Student: The target is a bacterial MerR family transcriptional regulator: MIVSEVAKAAGVSADVVRYYSRIGLLNPGRNPDNGYREYTPQDVVRVSFIRKAKWLGFTLKDVKTILEKADSGESPCGEVRRIITERLQENQQRLDRLNEIQERMERAAESWALLSDSAPGDESICGLIDELACNEEMLDLCAAHKF

The starting minibinder is: NEEYDKLENEIDDLIDEFFDSIDDDEEDIPEFFNMLISGAGSFAIKEFLYRKAKTSKGKEIAKKLFDALVEYKEYERARQ

The two are predicted to dock like this:
């Protein structure tokens, strides 16, 4: 199979197949008659696997580790379970941080509804932000940059 | 058909030859392929290749690769 045939079978662009080949996720042989890169039906399975893993949030580095384990004849399923568990924890932490930012922005916007616009001056750029009091939720930020 | 297959293989070899001819950073290969996959215009691809090609040999490979990529896009338009 040539690049375009693999790409069509896997439902991706030829450039995706080239990329995976360049970074070593696919290792096509060469056709001895013409020297062209020659893929197999197993390469279609690998491309489809990579695309599914990426859709779930695995990185290409994660996928490389998984495929290397599978290529050695060992089941990669334990590694896959470990990685998704770590990504779930990381994602939950990101969601929690984003939720905290959202709540801070909402409270700030509510408090600003009570304030008049200010002109910039020597000691102030914008009264909305400049008059923001340091509080317990700001301690990590304020510890880096004290008011 | 056979010209299309030959052109595809030529592009594959030129990509490898190009990146072998430069001292690429870890981000160069992902950046290049992200441009191709996202359908970046010919100008953006040309600027990347010529920015990275520092030697006369590298510039020669960059020209061949760019010309092949342009021809490949024309082939894909005709196929659609």
């Amino acid at each position: 199979m040539i690049v375009s045939e693999v790409a069509k079978a896997a439902g991706v662009s030829a450039d995706v197949v080239r990329y995976y080949s360049r970074i070593g996720l696919l290792n096509p042989g060469r056709n001895p008659d013409n020297g062209y890169r020659e893929y197999t039906p197993q390469d279609v399975v690998r491309v489809s696997f990579i695309r599914k893993a990426k859709w779930l949030g695995f990185t290409l580095k994660d996928v490389k580790t998984i495929l290397e384990k599978a290529d050695s004849g060992e089941s990669p399923c334990g590694e896959v379970r470990r990685i998704i568990t770590e990504r779930l924890q990381e994602n939950q932490q990101r969601l929690d941080r984003l939720n905290e930012i959202q709540e801070r922005m909402e409270r700030a916007a509510e408090s600003w509804a009570l304030l008049s616009d200010s002109a910039p001056g020597d000691e102030s750029i914008c009264g909305l932000i400049d008059e923001l009091a340091c509080n317990e939720e700001m301690l990590d930020l304020c510890a880096a940059h004290k008011f | 058909n056979e010209e299309y297959d030959k052109l595809e293989n030529e592009i594959d070899d030129l990509i490898d030859e190009f990146f072998d001819s430069i001292d690429d950073d870890e981000e160069d290969i992902p950046e290049f392929f992200n441009m191709l996959i996202s359908g970046a215009g010919s100008f953006a691809i040309k600027e990347f290749l010529y920015r990275k090609a520092k030697t006369s040999k590298g510039k020669e490979i960059a020209k061949k690769l760019f010309d092949a990529l342009v021809e490949y896009k024309e082939y894909e338009r005709a196929r659609q």

All structures and outcomes here are computed, with no binding measurements behind them.

The first trial makes N9→H and F33→M in the binder. N9, in helix 1, touches target Y36 and hydrogen-bonds to target R37's backbone. F33, in helix 2, rests against target R18, Y19 and R22. What happens?

Tutor: Predicted binding is sharply reduced, and no reliable complex emerges. Losing the backbone hydrogen bond or the flat aromatic ring could be responsible. The starting design remains the baseline.

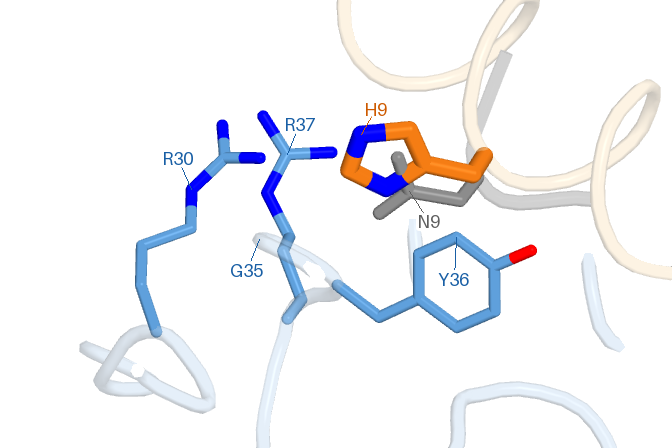
N9→H beside target R30, G35, Y36 and R37, with the old side chain gray, the new one orange and the target blue. Each close-up shows one of several predicted models, with close polar atoms joined by dashes; a bond that most other predictions lack is treated as absent in the text.

Student: What about D16→E and P30→E? D16, in helix 1, forms salt bridges with target R22 and R37, while P30, in helix 2, grazes target Y19.

Tutor: Predicted binding is essentially unchanged, so neither is kept. E16 pairs with target R30 and R37, and E30 lies against Y19. The longer acid probably just trades one arginine for another.

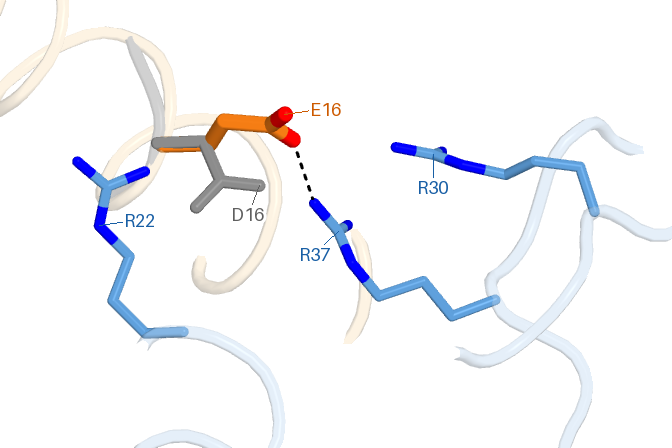
D16→E with target R22, R30 and R37.

Student: Next come D5→M and N9→F. D5, in helix 1, touches target I2, and N9 has its bond to the target backbone.

Tutor: This pair comes out behind in the prediction and is dropped. M5 touches target I2 and Y36, and binder K73 pairs with target D15. F9 still meets Y36, but its ring cannot make the hydrogen bond, and binder D13 loses its salt bridge to R37. Those polar contacts may outweigh the added packing.

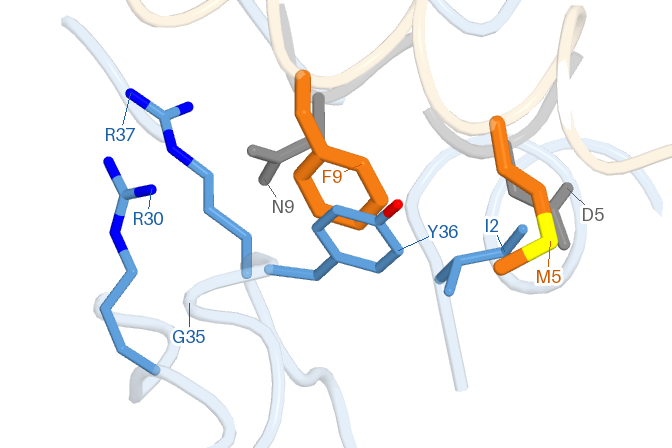
N9→F and D5→M with target I2, R30, G35, Y36 and R37.

Student: And D5→L with F33→L, at the contacts with target I2 and with R18, Y19 and R22?

Tutor: They are predicted to weaken binding greatly, with no dependable placement, so the baseline stands. Leucine may cover that helical surface less well than a ring, though L5 could also contribute.

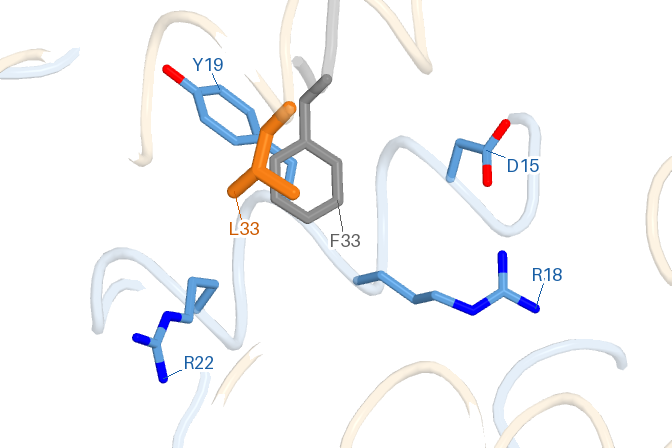
F33→L with target D15, R18, Y19 and R22.

Student: Now Y4→F and I11→V, both in helix 1. Y4 brushes target S4, and I11 leans on target R18.

Tutor: Predicted binding is improved, making this the baseline. F4 still brushes S4, and V11 only grazes R18. Elsewhere, binder Y72 hydrogen-bonds to R18, K73 pairs with target D15, and E8 touches target V3. Perhaps the smaller valine lets neighbors settle around R18, but neither mutation is tested alone.

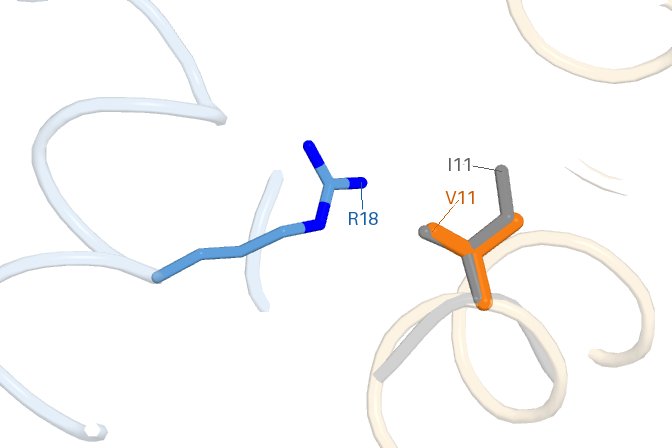
I11→V with target R18.

Student: How do F33→Y and Y72→D fare? F33 covers target R18, Y19 and R22, and Y72, in helix 4, both packs against and hydrogen-bonds to R18.

Tutor: Predicted binding is reduced, and both are discarded. Y33 keeps the same partners and D72 forms a salt bridge with R18. However, binder E8 loses its own bridge to R18, and D12 loses a backbone hydrogen bond with target R37. The acids may compete for R18, or the added hydroxyl may fit poorly.

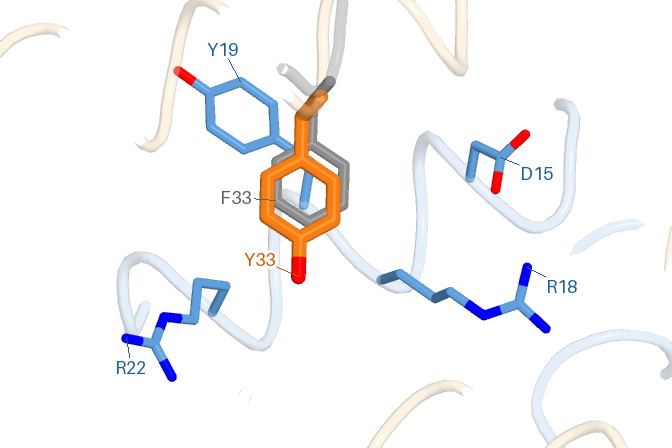
F33→Y with target D15, R18, Y19 and R22.

Student: Then D12→S and P30→A. D12, in helix 1, sits against target R18 and R37, with a salt bridge to the former and a backbone hydrogen bond with the latter. P30 skims target Y19.

Tutor: This variant comes out ahead in the prediction and becomes the baseline. S12 hydrogen-bonds to R18 and keeps the R37 contacts, while A30 still skims Y19. Binder E8 loses its bridge to R18, but D16 and D24 gain bonds with target R22. Serine may fit better between the arginines, and replacing proline may steady helix 2.

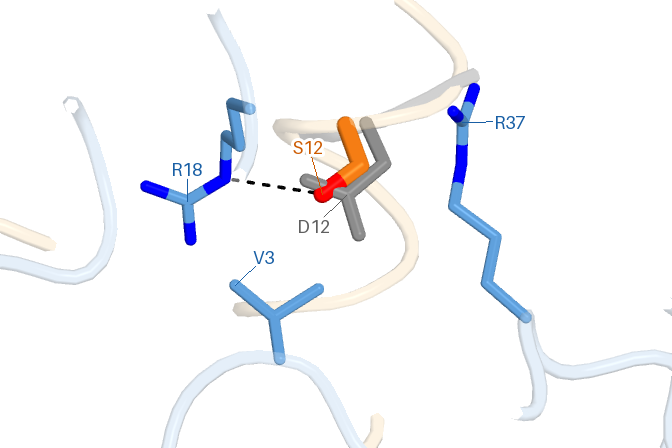
D12→S with target V3, R18 and R37.

Student: What of D24→S and F33→R? D24, in a binder loop, pairs with target R22, which F33 also touches along with R18 and Y19.

Tutor: Predicted binding falls steeply, with no convincing complex, and neither is kept. An arginine facing target R18 and R22 would likely be repelled, and removing a nearby acid could add to that.

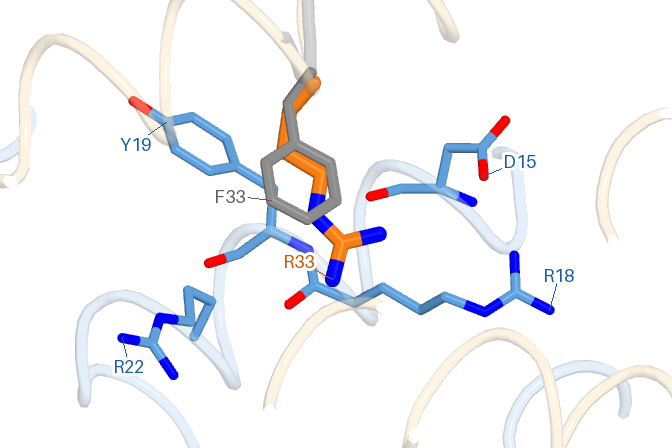
F33→R overlaid on the baseline's pose, with target D15, R18, Y19 and R22.

Student: Suppose we take I37→W and Y72→W. I37, in helix 2, contacts target D15 and V16, and Y72 hydrogen-bonds to target R18.

Tutor: That is predicted to weaken binding, so the baseline holds. W37 shifts to target V16 and Y19, W72 only brushes D15 and R18, and binder F33 loses touch with R22. The bulky rings may disturb the fit, and tyrosine's hydrogen bond is gone.

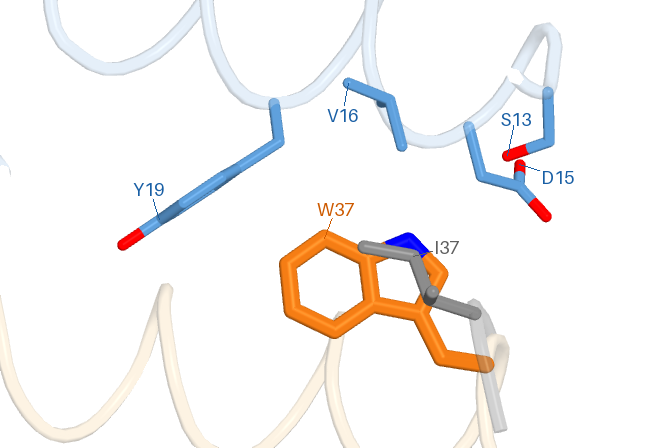
I37→W with target S13, D15, V16 and Y19.

Student: And E8→R with D16→P? E8, in helix 1, touches target V3 and hydrogen-bonds to S4. D16 pairs with target R22 and R37.

Tutor: They come out far behind in the prediction, without a trustworthy pose, and are dropped. Proline removes the charge and probably distorts helix 1, while R8 would put positive charge near target R18.

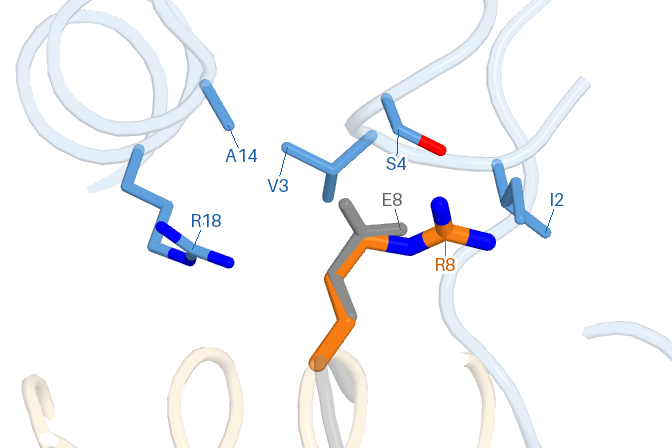
E8→R overlaid on the baseline's pose, with target I2, V3, S4, A14 and R18.

Student: This trial combines D16→Y and Y72→D, changing the partner of target R22 and R37 and a partner of R18.

Tutor: Predicted binding is greatly reduced and the placement is uncertain, so nothing carries forward. A variant with D72 still docked earlier, which suggests that losing the acid at binder position 16 is the larger problem.

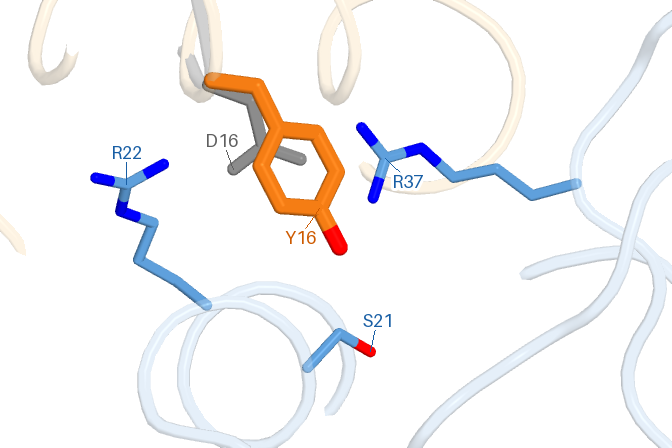
D16→Y overlaid on the baseline's pose, with target S21, R22 and R37.

Student: What about S12→D and I37→R? S12 lies between target R18 and R37, and binder I37 rests on target D15 and V16.

Tutor: The pair is predicted to weaken binding severely, leaving no credible pose, and is set aside. Earlier designs docked with D12, so suspicion falls more on the new arginine, a poor match for hydrophobic V16 despite the nearby D15.

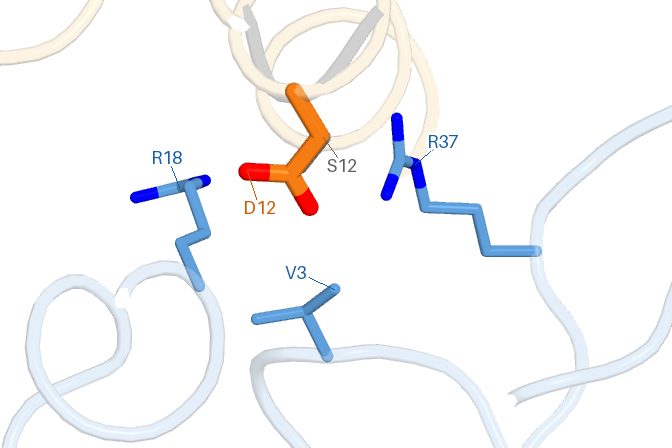
S12→D overlaid on the baseline's pose, with target V3, R18 and R37.

Student: Next are D24→G and L36→I. D24 pairs with target R22, and L36, in helix 2, touches target D15.

Tutor: The prediction is about level, and the baseline stays. G24 makes no lasting contact, while I36 keeps D15, which binder F33 now also touches. The loop's salt bridge seems dispensable, pointing to F33→R as the likelier cause of the earlier loss.

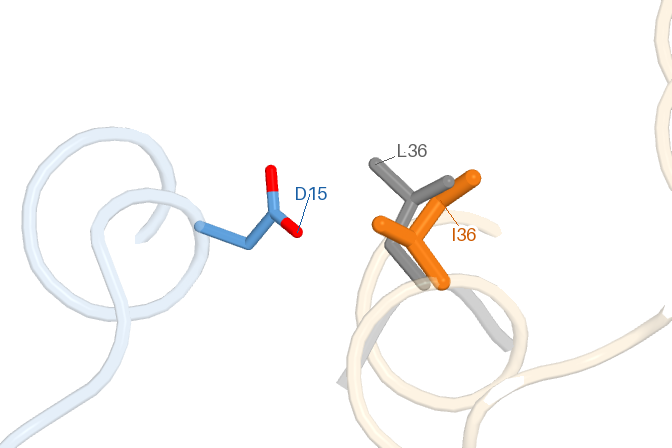
L36→I with target D15.

Student: And S12→D with I29→Y? S12 hydrogen-bonds to target R18, and I29, in helix 2, lies on target Y19 and R22.

Tutor: Predicted binding is much reduced, so both are dropped. Binder D12 and E8 form salt bridges with R18, and Y29 extends to target I23, yet D16 loses its backbone hydrogen bond with R22. The added contacts don't explain so large a fall, though undoing the serine or crowding R22 might.

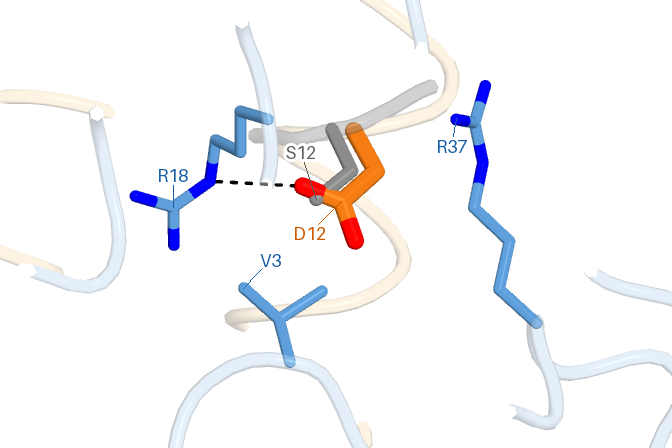
S12→D with target V3, R18 and R37.

Student: Now K6→R and I29→T. K6, in helix 1, leans on target Y36, and I29 on Y19 and R22.

Tutor: Predicted binding is about the same, and neither is adopted. R6 only grazes Y36, and T29 keeps Y19 but leaves R22. These contacts apparently tolerate some loosening.

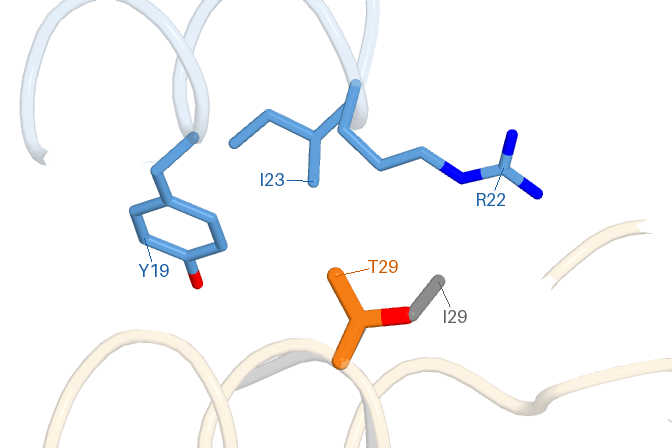
I29→T with target Y19, R22 and I23.

Student: How about E8→S and Y72→E? E8 touches target V3 and hydrogen-bonds to S4, while Y72 hydrogen-bonds to R18.

Tutor: They are predicted to strengthen binding and become the baseline. S8 now hydrogen-bonds to R18, and E72 forms a salt bridge with it. That comes despite E72 sitting near the like-charged target D15, and binder K73 losing its bridge there. Serines plus a long acid may suit R18 better than several competing acids, though the mutations cannot be credited separately.

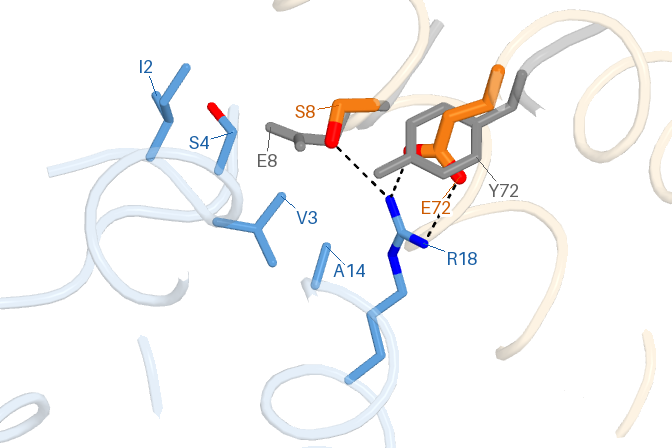
E8→S and Y72→E with target I2, V3, S4, A14 and R18.

Student: And D24→N with E71→L? D24 pairs with target R22, while E71, in helix 4, has no persistent target contact.

Tutor: Predicted binding is effectively unchanged, so the baseline stays. Neither new residue holds a contact, again suggesting that the loop's salt bridge matters little.

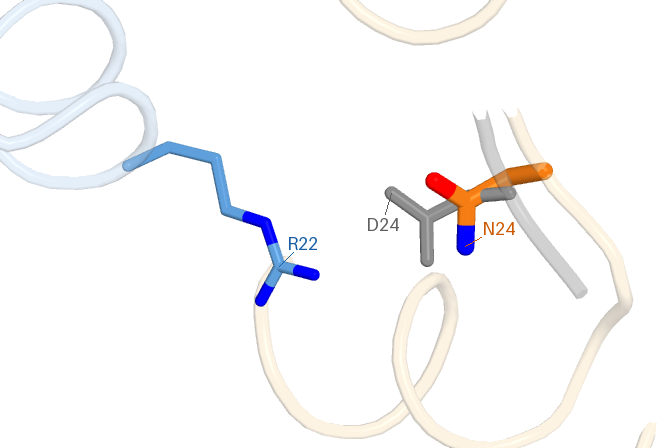
D24→N with target R22.

Student: Which design is best overall?

Tutor: The one carrying Y4→F, E8→S, I11→V, D12→S, P30→A and Y72→E. It is far ahead of the start in predicted binding, with a confidently modelled interface.

Its sequence is: NEEFDKLSNEVSDLIDEFFDSIDDDEEDIAEFFNMLISGAGSFAIKEFLYRKAKTSKGKEIAKKLFDALVEEKEYERARQ

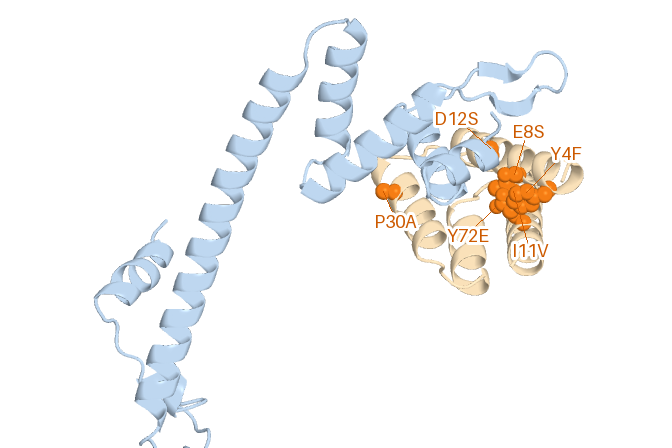
The whole final complex, with the target pale blue, the binder pale orange and the side chains that differ from the start as orange spheres.

Student: So what does this target want from a binder?

Tutor: The predictions favor acids at binder positions 13, 16 and 20, facing target R22, R30 and R37, and asparagine at 9 for R37's backbone. Around target R18, they favor serines at 8 and 12, valine at 11 and glutamate at 72. On helix 2, they favor phenylalanine at 33, over target R18, Y19 and R22, and medium-sized aliphatic side chains at 36 and 37, against D15 and V16. Binder positions 6, 24 and 71 look tolerant.

Although the mutations always come in pairs, the predictions argue against arginine at binder positions 8, 33 or 37, large rings at 9, 29 or 37, losing the acid at 16, and clustering acids around target R18.